# Fitting a nanobody to a mixed surface on archease

This site on archease from Thermoprotei sets greasy side chains right beside charged ones. A binder has to cover the former without stranding the latter from water or a hydrogen-bond partner.

Target: MSDIEDSLNKIKELEHTADVLYEITADDLLELFELAAISMFNTMTDIKKVVPRDCKEISAEGFDLENLLYRWLENLLIDHDLTGYVYSKIMQLNMTIFREDRSEKMILRGVVCGEKFDRERHEARLVVKAVTYSQMFIHRTSDGRWRTYIVYDI

Starting nanobody: DVQLVESGGGSVQAGGSLRLSCAASGRTSDIYALAWFRQAPGKEREFVVAILRDTGATSYADSVKGRFTISVDNAKDTVYLQMNSLKPEDTAVYYCAAKTFPGFSGSEYQYWGLGTQVTVSS

Backbone model:
């Protein structure tokens, strides 16, 4: 081997998956959870082409808002991975907070509507491999709205 | 290759119970998810329940929630479906299915058993 340039010519960088990052701003807290779900499915496909024909109740439980958002999105991703459904409409969201002794328990329930992914009608965009806590920080903006960042592994 | 063999089907009166088994063989380490589907005469095959092998996370069709339970015995590479409070509309051929990766490129189940008949009489 004559030099380092010869070595580097034998090394090829390959394509690797990058994360996607969203900033979500909502008028209220439940809308933030709705928009988060929309962001995940729109990463996967053009949700404007997803007919909300079949509906299912999805729930999540968490100990704070970020944990609840993570579990909400994770449960939706698991359902997608198991059923092949993509969802374009979220409705009837309800959050209940229980305080027992020194702990909090938050429950989110909602109805998600969509259809099974169909290669003939739907665009295959990106595979979402995981929901992450990276950069997730649910807070109030100075004008009184709700904001967070969400990173999906793809 | 993955091979799936169902067993445990049969006839039962409404309100009764059955337990289905699906034995997986071959390259079972590649399995990401296992599922049960069913098909009644003249109808399309429909999703019943699935489980992620490594985490145990599940998704149930609304029509079977609270009545059916999926479980996995990793030592035997076998998935079970406990069916309780059976109704005549549960009558169908039940198929075991497996998929090897997540997302759209793997959103379809790639491996299927031949099915086992479940008949629920009124």
């Amino acid at each position: 081997m004559s030099d380092i340039e010869d070595s580097l010519n034998k090394i090829k960088e390959l394509e690797h998956t990058a994360d996607v990052l969203y900033e979500i701003t909502a008028d209220d807290l439940l809308e933030l959870f709705e928009l988060a779900a929309i962001s995940m499915f729109n990463t996967m496909t053009d949700i404007k082409k997803v007919v909300p024909r079949d509906c299912k109740e999805i729930s999540a439980e968490g100990f704070d808002l970020e944990n609840l958002l993570y579990r909400w999105l994770e449960n939706l991703l698991i359902d997608h991975d198991l059923t092949g459904y993509v969802y374009s409409k979220i409705m009837q969201l309800n959050m209940t907070i229980f305080r027992e002794d020194r702990s909090e328990k938050m429950i989110l329930r909602g109805v998600v509507c969509g259809e099974k992914f169909d290669r003939e009608r739907h665009e295959a965009r990106l595979v979402v491999k995981a929901v992450t806590y990276s950069q997730m920080f649910i807070h109030r903006t100075s004008d009184g709205r709700w904001r967070t960042y969400i990173v999906y592994d793809i | 290759d993955v091979q799936l063999v169902e067993s445990g089907g049969g006839s039962v009166q409404a309100g009764g119970s059955l337990r289905l088994s699906c034995a997986a063989s071959g390259r079972t380490s590649d399995i990401y998810a296992l599922a049960w589907f069913r098909q009644a005469p003249g109808k399309e095959r429909e999703f019943v329940v699935a489980i992620l092998r490594d985490t145990g996370a599940t998704s149930y069709a609304d029509s079977v929630k609270g009545r059916f339970t999926i479980s996995v015995d990793n030592a035997k590479d076998t998935v079970y479906l406990q069916m309780n409070s059976l109704k005549p509309e549960d009558t169908a051929v039940y198929y075991c299915a497996a998929k090897t990766f997540p997302g759209f490129s793997g959103s379809e189940y790639q491996y299927w058993g031949l099915g086992t008949q479940v008949t629920v009489s009124s």

Every structure and binding outcome here is predicted by computer, not measured. Residues are numbered sequentially along each chain, not by an antibody scheme. Each step makes replacements in the template, the best binder so far.

## 1. T58->K + E108->G

Binder T58, in CDR2, grazes target L82, while E108, in CDR3, has no lasting partner. The pair presumably makes the binder far inferior to the template. No reliable pose emerges, which such sparse original contacts do not explain.

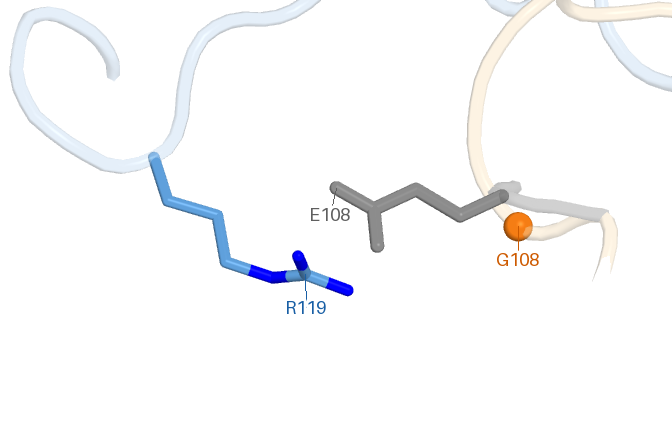
E108->G near target R119, overlaid on the template's pose, with the old side chain gray, the new orange and target residues blue. Here and below, any dashes link polar atoms that lie close in one sampled model; only those that persist from model to model count as bonds in the text.

## 2. A50->L

The methyl group of binder A50, in CDR2, rests against target L82. With leucine there, predicted binding is impaired. The model finds no dependable placement, perhaps because this spot has room only for a small side chain.

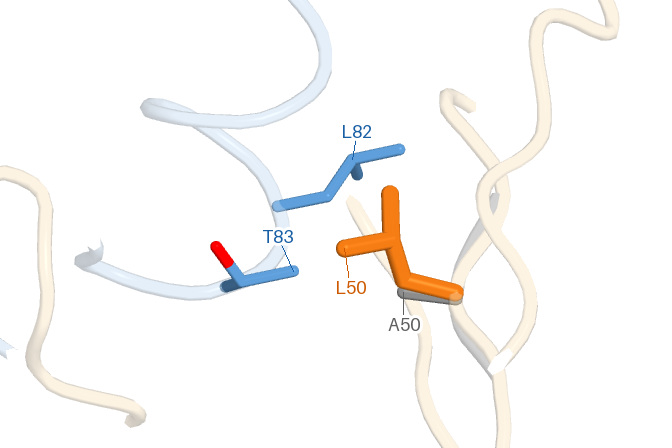
A50->L with target L82 and T83, overlaid on the template's pose.

## 3. G103->Y

Binder G103, in CDR3, hydrogen-bonds through its backbone to target D81. Versus the template, the tyrosine variant is predicted to bind far worse. Its pose is uncertain; a bulky ring may not fit where the loop runs so close to the target.

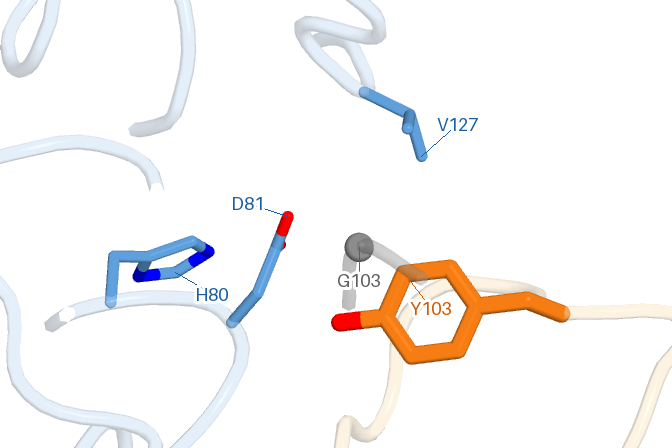
G103->Y with target H80, D81 and V127, overlaid on the template's pose.

## 4. P102->L + F104->L

In the binder's CDR3, P102 brushes target D81 and V127, and F104 lies against M44, H80, V86, F117 and A124. The pair is likely a wash, so the template stays. Binder L102 remains peripheral and L104 packs only on F117, while Y32's packing and G103's bond to D81 disappear. The ring's many contacts apparently matter less than they seem to.

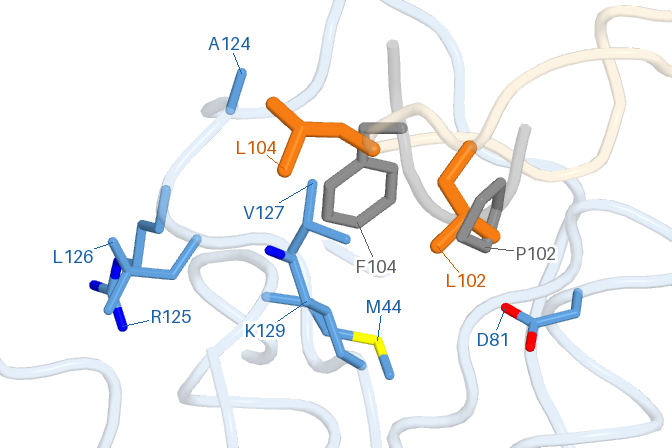
P102->L + F104->L with target M44, D81, A124 and V127.

## 5. F104->Y + Y109->F

Binder F104 covers the largely nonpolar patch around target M44, and Y109, also in CDR3, hydrogen-bonds to the backbone of target L82. This variant is computed to bind much more weakly than the template. It has no trustworthy pose. Adding a hydroxyl at the greasy patch or deleting a bonded one could each be responsible.

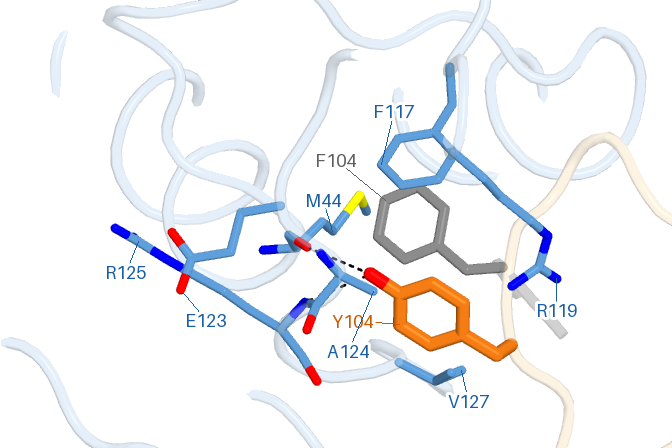
F104->Y with target M44, F117, R119 and A124.

## 6. A50->L + I51->D

Binder A50 packs against target L82, which neighboring I51 only skims. In simulations, the variant is predicted to bind far less favorably than the template. Its placement is unresolved. The drop exceeds that from A50->L alone, so aspartate probably adds harm, possibly by putting charge where isoleucine supports the nanobody's fold.

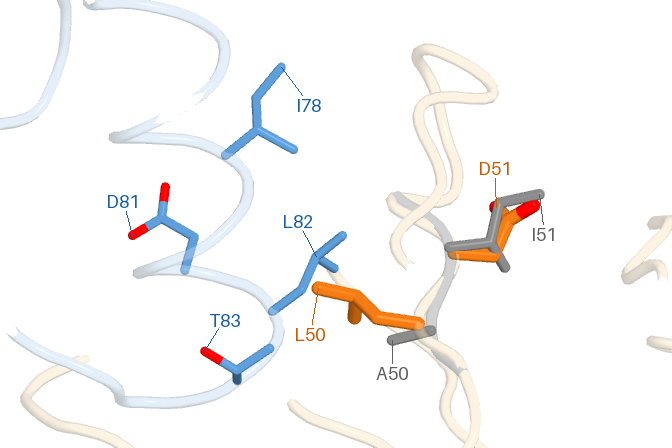
A50->L + I51->D with target I78, D81, L82 and T83, overlaid on the template's pose.

## 7. Y32->K + Y109->H

Binder Y32, in CDR1, both packs on and hydrogen-bonds to target D81, while Y109 bonds to the L82 backbone. These replacements presumably leave the binder inferior to the template. No convincing complex forms. Lysine could complement D81's charge but lacks a ring, and histidine has less reach than tyrosine; either may matter.

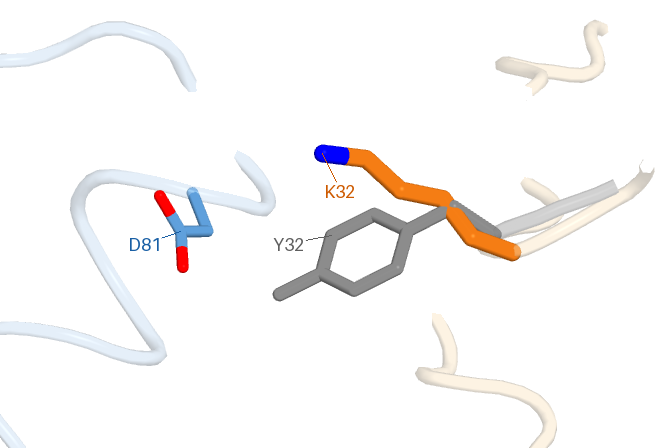
Y32->K beside target D81, overlaid on the template's pose.

## 8. L52->I + F104->G

Binder L52, in CDR2, contacts target I78 and L82, and F104 spans the M44 patch. Predicted binding is enhanced, and this variant becomes the template.

I52 keeps only L82, G104 hardly meets the target, and Y32 stops packing on D81. However, binder framework residues D62 and K65 now hydrogen-bond to the backbone of target E57, and D62 packs on K56. The nanobody may settle differently, though neither replacement can be credited alone.

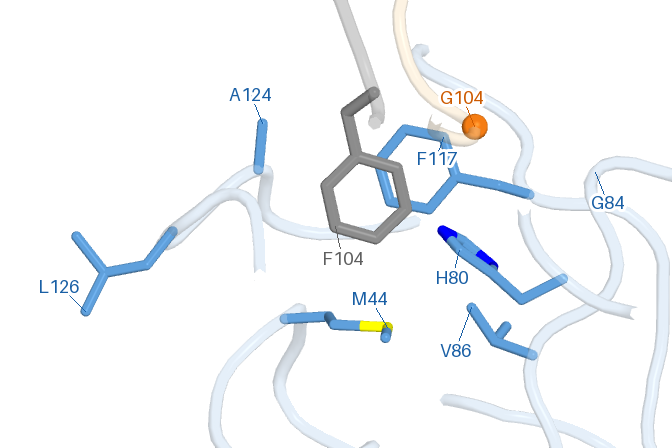
F104->G with target M44, H80, V86, F117 and A124.

## 9. S59->D + Y109->H

Binder S59, in CDR2, hydrogen-bonds to target K56 and D79 and leans on L82, whose backbone bonds to Y109. The variant is expected to bind much worse than the template. The model cannot place it with confidence. Aspartate may repel D79, although the changed tyrosine is equally suspect.

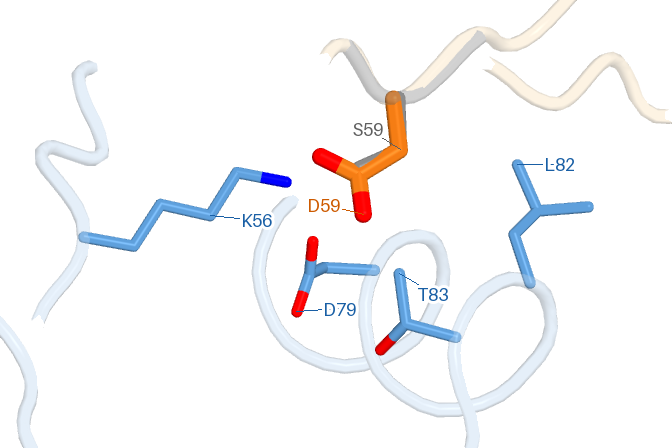
S59->D with target K56, D79, L82 and T83, overlaid on the template's pose.

## 10. S105->L

Binder S105, in CDR3, packs only on target F117. Leucine is likely an improvement and is carried forward. It reaches M44 and H80 as well as F117, plausibly burying nonpolar surface that F104 once covered and that serine is too small and polar to shield.

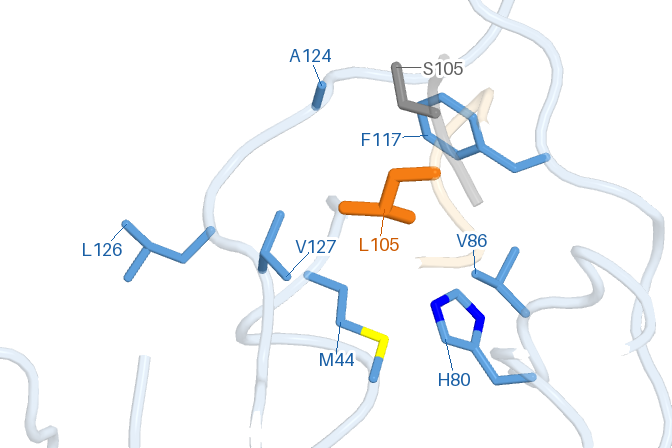
S105->L with target M44, H80, F117 and A124.

## 11. G104->F + L105->D

The backbone of binder G104 now hydrogen-bonds to target H80, while L105 covers M44, H80 and F117. This variant is modelled to bind more weakly than the template. F104 takes over those three residues and adds A124, but D105 merely skirts R119 and V127. Binder P102 gains packing on D81 as Y32 loses its bond there. The restored ring seems not to compensate for trading leucine for a charge.

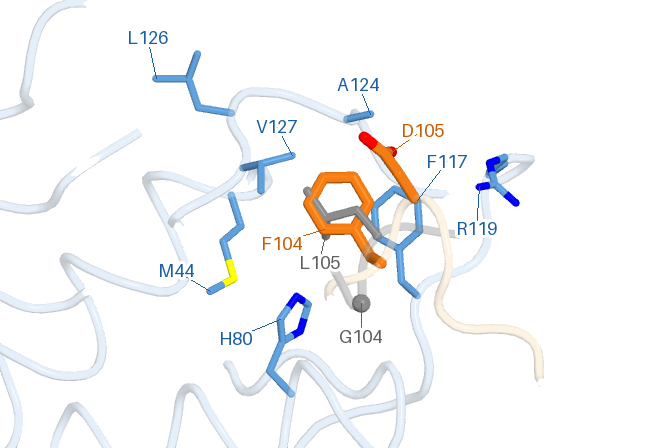
G104->F + L105->D with target M44, H80, F117, R119 and A124.

## 12. G106->S

Binder G106, in CDR3, lightly touches target F117 and R119. In simulations, the serine variant is predicted to bind less favorably than the template. Only the faint R119 contact remains. That small difference explains little, but the loop may need a backbone shape that glycine adopts more easily.

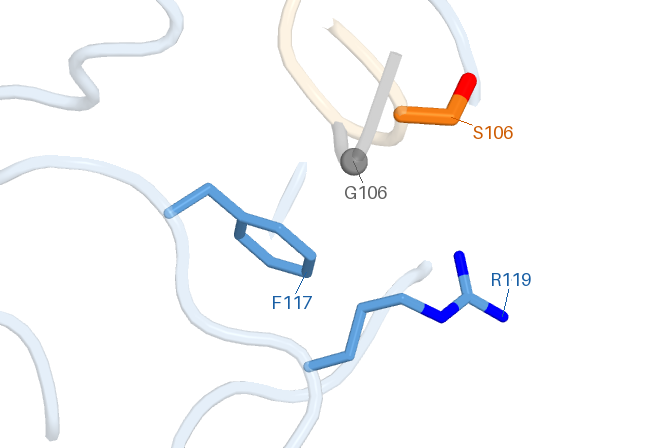
G106->S near target F117 and R119.

## 13. T58->A + G103->P

Binder T58 grazes target I78 and L82, and G103 bonds through its backbone to D81. The pair presumably makes the binder superior to the template, which it replaces.

A58 stays marginal, while P103, lacking a backbone NH, packs on D81 instead. Binder I52 gains I78 and L105 gains A124, though G104 and L105 lose their H80 contacts. Proline's compact ring may steady the loop, but alanine's share is unknown.

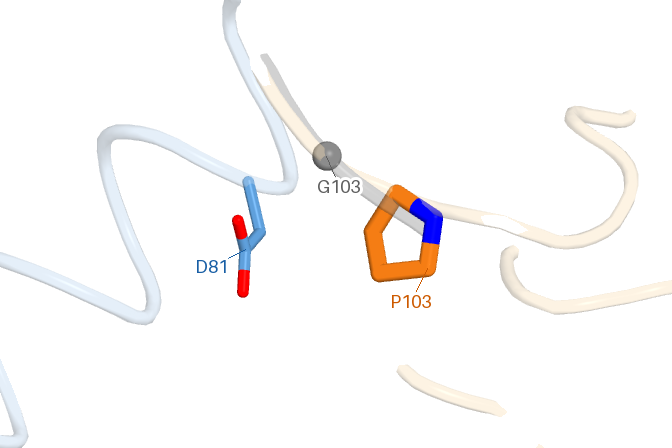
G103->P beside target D81.

## 14. Y32->I + E108->L

Binder Y32 packs on and bonds to target D81, and E108 now forms a salt bridge with K116. With both replaced, predicted binding is severely impaired. No credible pose remains. Aliphatic side chains can make neither polar interaction, which may leave two target charges unpartnered.

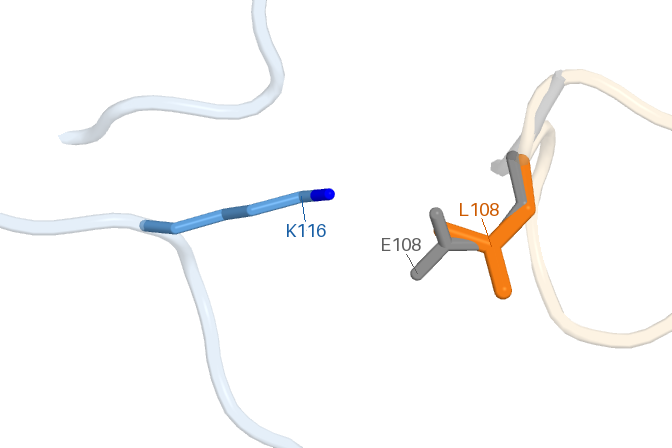
E108->L beside target K116, overlaid on the template's pose.

## 15. P102->G

Binder P102 has no persistent target contact. Versus the template, the glycine variant is predicted to bind worse. G102 also stays clear of the target, and I52 loses its packing on target I78. The effect seems indirect, perhaps arising from a looser CDR3.

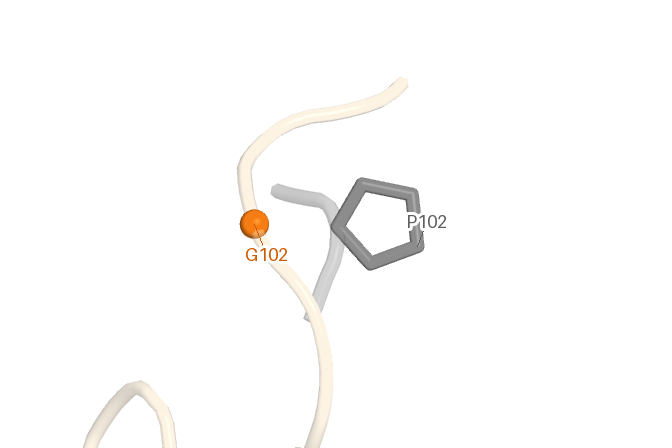
P102->G, with no target residue close enough to draw.

## What this target wants

The best design comes from step 13 and carries L52->I + T58->A + G103->P + F104->G + S105->L. It is predicted to bind far better than the starting nanobody, with a confidently modelled interface.

Final sequence: DVQLVESGGGSVQAGGSLRLSCAASGRTSDIYALAWFRQAPGKEREFVVAIIRDTGAASYADSVKGRFTISVDNAKDTVYLQMNSLKPEDTAVYYCAAKTFPPGLGSEYQYWGLGTQVTVSS

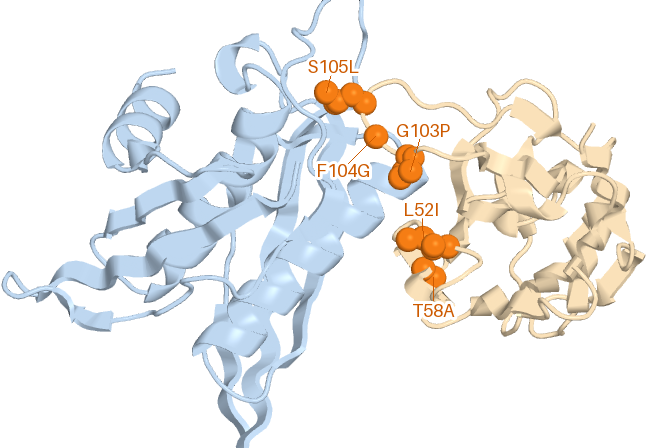
The final complex, with the target pale blue, the binder pale orange and replaced side chains as orange spheres.

The predictions favor compact nonpolar side chains around target I78 and L82, supplied by binder A50, I52 and A57, with F47 against T83. On the patch formed by target M44, F117 and A124, they favor leucine at binder position 105, in a loop with prolines at 102 and 103 and glycines at 104 and 106.

The favored design also supplies polar partners. Binder Y32 bonds to target D81, K99 and Y109 to the backbone of D81 and L82, and S59 to K56 and D79. Binder Y60, D62 and K65 engage target K56 and E57, and E108 pairs with K116.

The predictions disfavor leucine at binder position 50, tyrosine at 103, glycine at 102 and serine at 106. They also argue against aspartate at 51, 59 or 105 and against replacing Y32, E108 or Y109, though that evidence comes only from paired replacements.